The target is a DUF2262 domain-containing protein from Bacillota, and the sequence used here may be just one domain of it. Its binding site centers on a loop running from Ser48 through Asn49 and Val50 to His51, followed by helical residues Leu52, Gly53, Ser54 and Asn57. Val4, Lys9, Asp16, Ile19 and Tyr21 complete the surface.

Target sequence: MLGVNDFIKNVEESDDRYICYNLGKDIRIFNYVIEDEELSNIEIYISSNVHLGSIINEIIRYIAWFNQCETELRTYYENELHEKVYDTWFDDIEVYNARFTFNSADDYGATISCGDQIIPDHTLEIDFEKEEVADIRLNG

The binder was a 113-residue nanobody, numbered sequentially rather than by an antibody scheme. All structures and binding changes here were computed, not measured.

Starting nanobody: QVQLQESGGGLVQAGGSLRLSCAASGNTFSIKAMGWYRQAPGKEREFVAAIDGDGSTYYADSVKGRFTISRDNAKNTVYLQMNSLKPEDTAVYYCASEDLDYWGQGTQVTVSS

A model of the two together, with the target as the first chain:
Amino acid sequence: MLGVNDFIKNVEESDDRYICYNLGKDIRIFNYVIEDEELSNIEIYISSNVHLGSIINEIIRYIAWFNQCETELRTYYENELHEKVYDTWFDDIEVYNARFTFNSADDYGATISCGDQIIPDHTLEIDFEKEEVADIRLNG
Amino acid sequence: QVQLQESGGGLVQAGGSLRLSCAASGNTFSIKAMGWYRQAPGKEREFVAAIDGDGSTYYADSVKGRFTISRDNAKNTVYLQMNSLKPEDTAVYYCASEDLDYWGQGTQVTVSS
């Protein structure tokens, strides 16, 4: 389980509005393991008005939700992009980077860049508003 | 360029109370939120309570209902009122800024059974 000692301040990406953290401990997003040097691709922005300790449980819960969101993601993809995805699509997702933003315990979201097997050489960029998919973009 | 100084620790019987203070000095305009942590011998430092810039308060489950964090902005001081103390609350208590860049030196709380 992540603790406050696993959050490493990223001074270059921090400013007077947001403190940016990277993680010093492995996590999973879309059940894809992110470890070692790949952890630098995970950025967590927290409002400078919010103490890290006060919001860490919400951050842990939110990250865990991404491992349980297949139905939400599949439904959005098929309805909005008008394409069926194959049965193991979620299992094949490779996460390239993720940016989480927490303005408060009740105002947060994420942008996750990933790849799949449907369109090689394209990146899926997925925006989340809390536990809802807000947008999916295909970048080539 | 911020200094944090804890005070108010000591020895107390189980069921007793203590009030800790964390006074900030230096460039205190850069501190927007404050938190308390504690570390018992042989254990990792753990979160206890925090007060955010908007005044919202948060507590670890182990202290909810017994501890109260508050802030006096005119004095640049954050307080931790600890009631119904238990031997497992024995630890060095530290205050820290929102991004954990500034820490006090700690104050010992010892709760005897």

The first design, E98D+D99N, altered CDR3. Glu98 had rested against target His51 and shared a backbone hydrogen bond with Leu52, while Asp99 formed a salt bridge with target Lys9 and touched Ile19. The pair was predicted to destabilize the complex and was dropped. No reliable pose emerged, but shortening one side chain and neutralizing the other may have loosened the loop's hold.

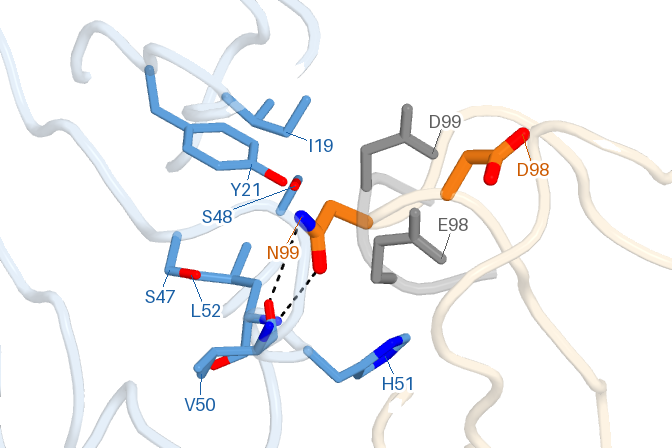
E98D+D99N near target Ile19, His51 and Leu52, with old side chains in gray, new ones in orange and target residues in blue. Only one of the repeated predictions is pictured each time, with dashes for its possible hydrogen bonds; some don't hold up in repeat predictions, and the text doesn't count them.

Y58H+E98N changed Glu98 along with Tyr58, a CDR2 residue lying against target Ser54. It came out ahead in the prediction and became the parent sequence. His58 still touched Ser54. Asn98 gave up the His51 contact, kept the Leu52 bond and added a hydrogen bond to the backbone of target Ser48. A neutral amide may suit this spot, though either mutation could account for the gain.

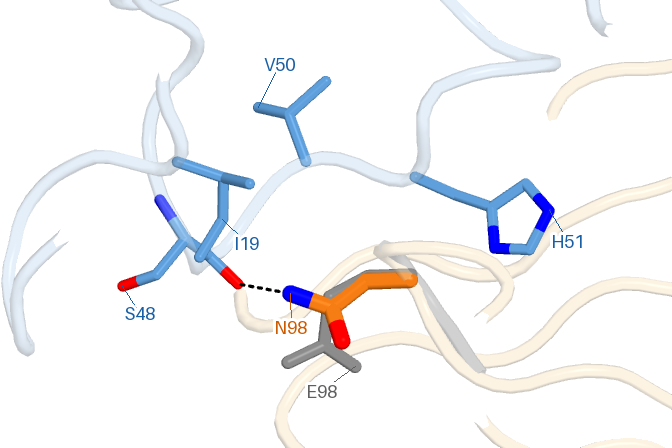
E98N beside target Ile19, Ser48, Val50 and His51.

G53D added a side chain in CDR2, where the nanobody's Gly53 made a backbone hydrogen bond with target Asn49. The result was a much poorer predicted binder. Asp53 kept that bond and pressed against Asn49, and the nanobody's Phe47 picked up target Ser54, but its Asp52 lost a hydrogen bond to that serine. Glycine may allow a loop shape that aspartate disturbs.

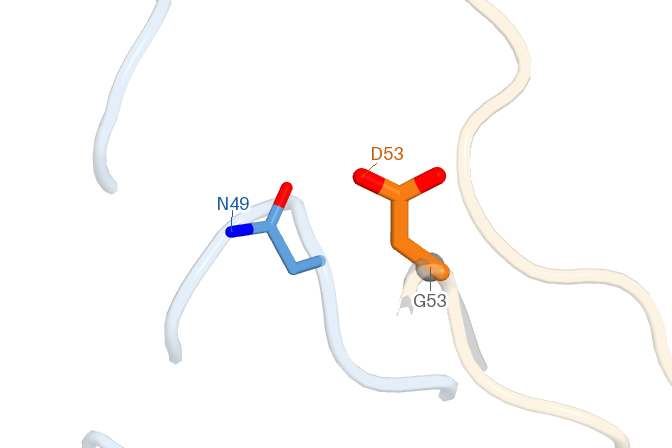
G53D next to target Asn49.

In G35H+D101E, the residues replaced were Gly35 of CDR1, which only grazed target His51, and Asp101 of CDR3, which paired with target Lys9. This was computed to be strongly unfavorable, and the model could not place the nanobody with confidence. Glutamate preserves the charge, so crowding by the new histidine is a plausible cause, although a longer acid could also misalign the salt bridge.

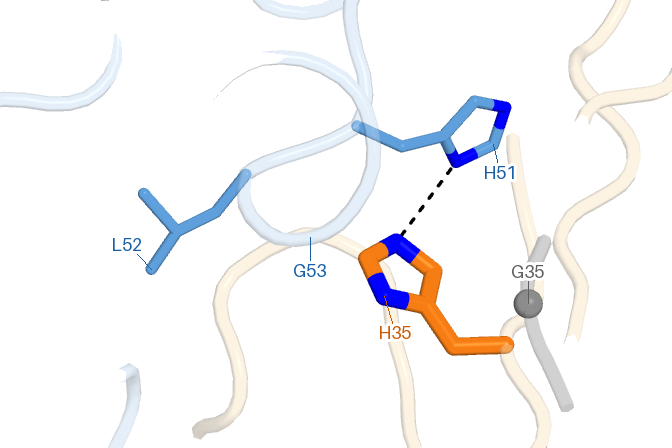
G35H alongside target His51, Leu52 and Gly53.

G35R+A96L enlarged Gly35 and CDR3's Ala96, both in faint contact with target His51. The design fell far behind in the prediction and had no dependable pose. These small residues may leave room that the target's histidine ring needs.

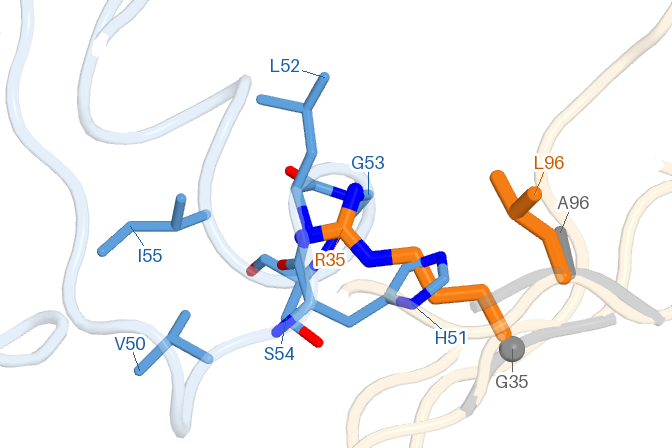
G35R+A96L overlaid on the parent's pose, near target Val50, His51 and Leu52.

A33L lengthened a CDR1 side chain that sat against target His51. Predicted binding was essentially unchanged, so the parent sequence stayed. Leu33 lay on target Asn49 and Val50 instead, while the backbones of nanobody residues 35, 96 and 97 gained hydrogen bonds to His51. Leucine apparently fit, but the new contacts brought no net benefit.

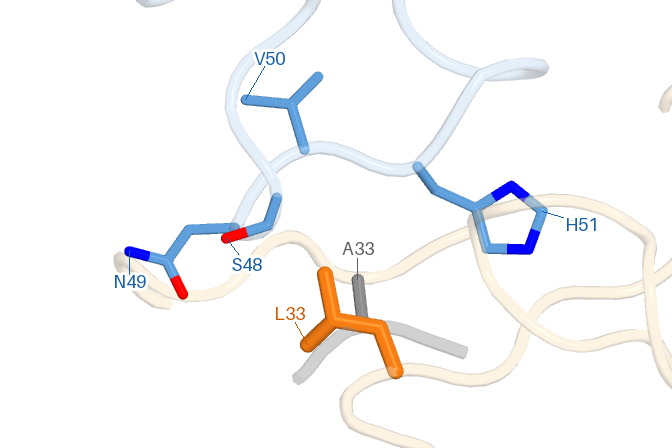
A33L with target Ser48, Asn49, Val50 and His51.

Next, G35K+L100F combined another substitution at Gly35, near target His51, with one at Leu100, which made a hydrophobic contact with target Leu52. It was predicted to destabilize the complex severely, and its pose was uncertain. Lysine might have forced a charge into a tight space, or phenylalanine might have fit poorly against Leu52.

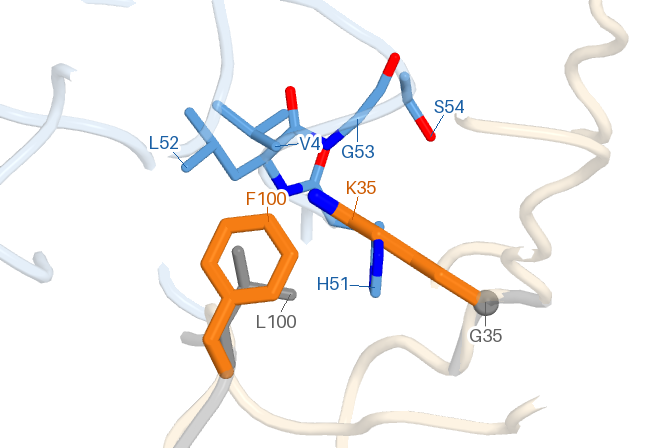
G35K+L100F overlaid on the parent's pose, near target Val4, His51 and Leu52.

A50N+N98T replaced CDR2's Ala50, which touched target His51, and Asn98, which bonded to the backbones of target Ser48 and Leu52. The combination was a far poorer predicted binder, with no trustworthy pose. Asparagine could have crowded His51, and the short, branched threonine might not have reached Ser48.

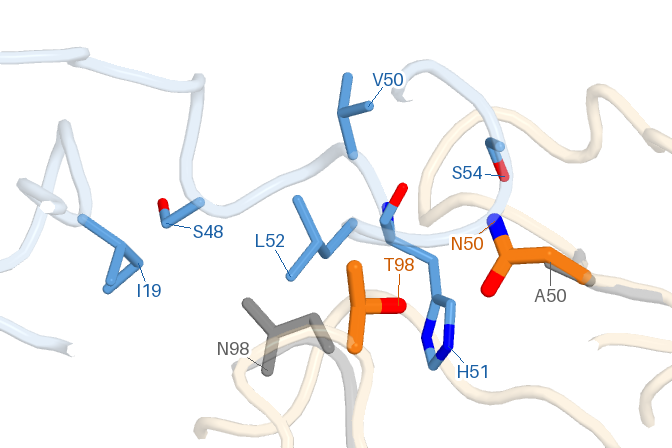
A50N+N98T overlaid on the parent's pose, near target Ser48, His51 and Leu52.

N98Q alone extended the amide that had reached target Ser48 by one carbon. This was computed to be favorable and became the new parent sequence. Gln98 traded the Ser48 bond for renewed packing on target His51 and kept the backbone bond to Leu52, while neighboring Ser97 gained a backbone hydrogen bond to His51. Glutamine seems to offer the reach of the original glutamate without its charge.

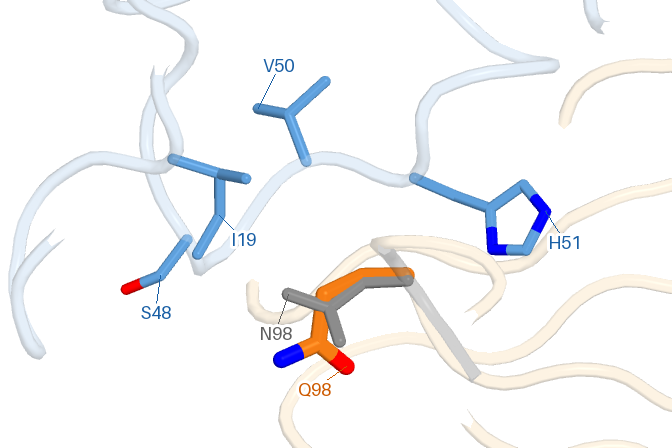
N98Q beside target Ile19, Ser48, Val50 and His51.

D52I+H58S changed two CDR2 residues. Asp52 had touched target Val50 and hydrogen-bonded to Ser54 and the His51 backbone, and His58 had leaned on Ser54. The prediction put this design far behind and settled on no clear pose. Isoleucine's side chain cannot make hydrogen bonds and serine covers less surface than histidine, so either could have weakened the hold around Ser54.

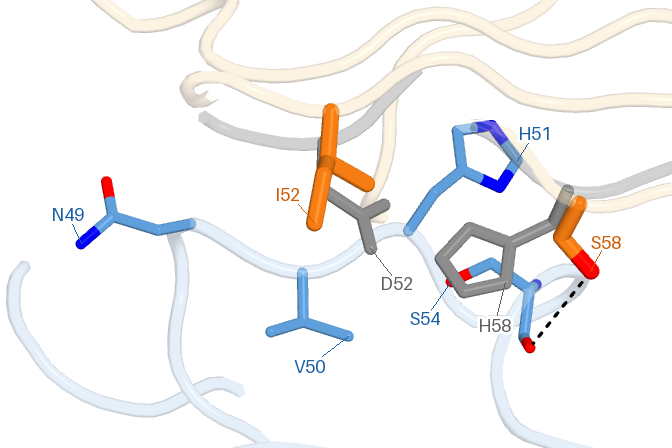
D52I+H58S near target Val50, His51 and Ser54.

For G35L+A96T, the parent's Gly35 was now hydrogen-bonded through its backbone to target His51, which Ala96 just brushed. The mutations were computed to be highly unfavorable, leaving the binding geometry unresolved. Since these replacements were uncharged, bulk offers the simplest explanation shared with the earlier Gly35 variants.

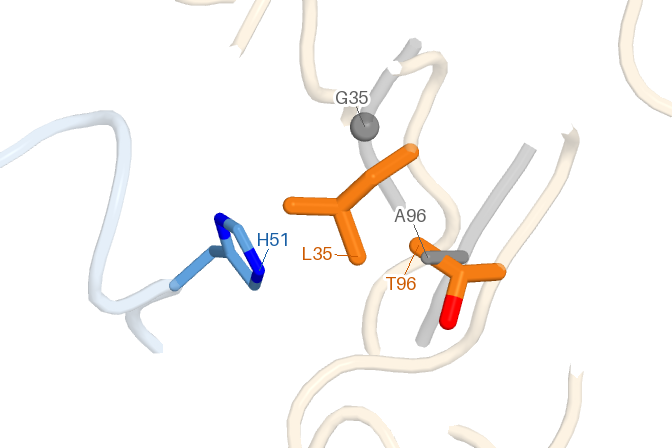
G35L+A96T around target His51.

S97I+D99N targeted Ser97, with its backbone bond to target His51, and Asp99, the partner of target Lys9 and Ile19. It was predicted to destabilize the complex greatly. Ile97 hardly reached His51, Asn99 touched Lys9 and Ile19 without a salt bridge, and Gln98 lost its backbone bond to target Leu52. Both the missing charge and a shifted CDR3 may have contributed.

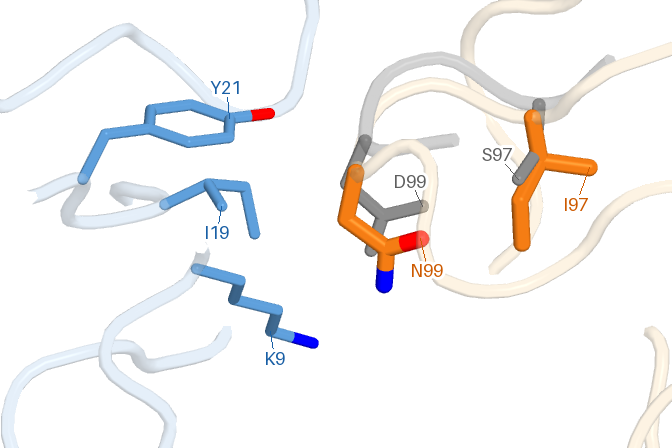
S97I+D99N near target Lys9, Ile19 and Tyr21.

A33W+M34T altered adjacent CDR1 residues, with Ala33 resting on target His51 and Met34 scarcely touching it. This made a much poorer predicted binder whose position remained in doubt. Tryptophan may be too large where leucine fit. Residue 34 also usually points into a nanobody's core, so threonine could have disturbed the loop's support.

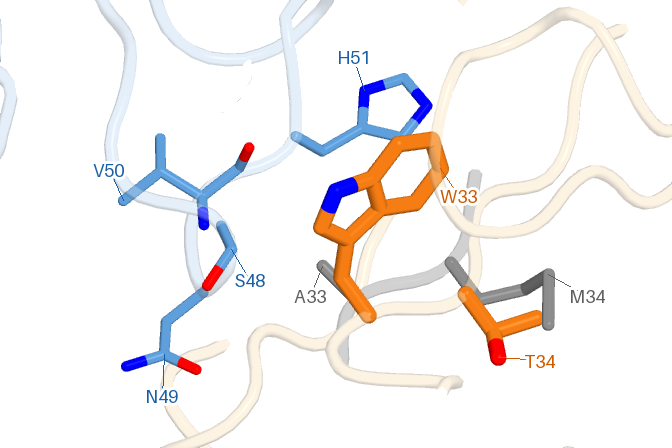
A33W+M34T beside target Asn49, Val50 and His51.

S30R+D52N paired CDR1's Ser30, which had no consistent target contact, with Asp52, which engaged target Val50, His51 and Ser54. It was predicted to stabilize the complex and took over as the parent sequence. Asn52 preserved the aspartate's contacts, Arg30 found no stable partner, and framework Tyr37 lost contact with target Val4. The contacts do not explain the gain. Both mutations make the nanobody more positive, which might suit this acidic target, but neither was tested alone.

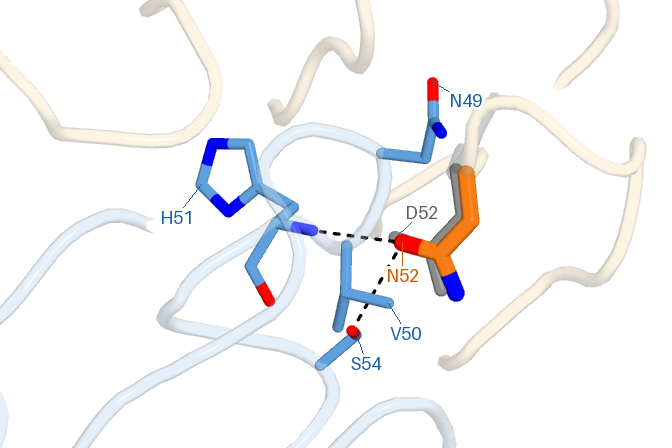
D52N with target Asn49, Val50, His51 and Ser54.

A50T+N52H enlarged Ala50, against target His51, and Asn52, with its hydrogen bonds to target His51 and Ser54. The design came out far behind in the prediction, without a credible pose. Threonine's branch may have been too wide, or the histidine ring unable to reproduce the amide's bonding geometry.

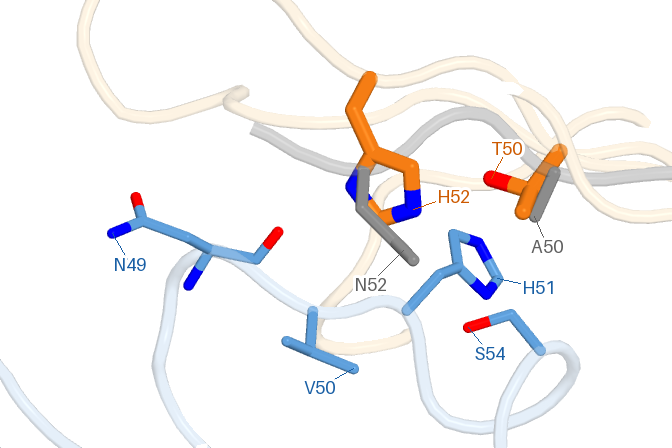
A50T+N52H near target Val50, His51 and Ser54.

A50R+Q98L replaced Ala50 and Gln98, both of which packed against target His51. It was computed to be very unfavorable and yielded no convincing pose. Crowding at position 50 would fit the asparagine and threonine results, though losing the polar tip of Gln98 could also matter.

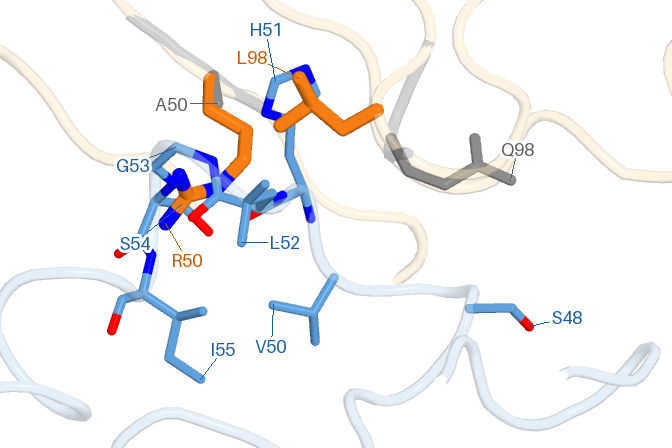
A50R+Q98L overlaid on the parent's pose, near target Val50, His51 and Leu52.

The best design overall was therefore the one reached with S30R+D52N, carrying S30R+D52N+Y58H+E98Q relative to the start. It was a far better predicted binder than the starting nanobody, and its interface was modelled with confidence.

Final nanobody: QVQLQESGGGLVQAGGSLRLSCAASGNTFRIKAMGWYRQAPGKEREFVAAINGDGSTHYADSVKGRFTISRDNAKNTVYLQMNSLKPEDTAVYYCASQDLDYWGQGTQVTVSS

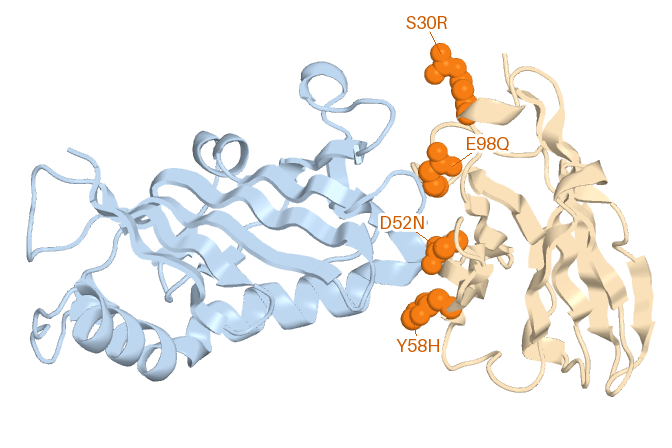
The final complex, with the target in pale blue, the nanobody in pale orange and side chains that differ from the start as orange spheres.

The predictions favor a binder that closely surrounds target His51. Small residues at nanobody positions 35, 50, 96 and 97 appear to leave it room, with the backbones of Gly35, Ala96 and Ser97 supplying hydrogen bonds. Tyr37 and Gln98 pack against it, and glutamine was preferred to asparagine at 98. Position 33 accepted alanine or leucine.

Around that center, the favored design uses Lys32 to reach target Asp16 and Ser48, a compact polar residue at 52 to bond with target His51 and Ser54, and glycine at 53 beside target Asn49. Phe47 covers target Gly53, and His58 lies against target Ser54. In CDR3, the acids Asp99 and Asp101 pair with target Lys9, while hydrophobic Leu100 meets target Val4 and Leu52.

The predictions argue against aspartate at 53 and, less directly because those mutations came in pairs, against added bulk at 35, 50, 96 or 97, a hydrophobic or ring-shaped residue at 52, and removing the charge at 99.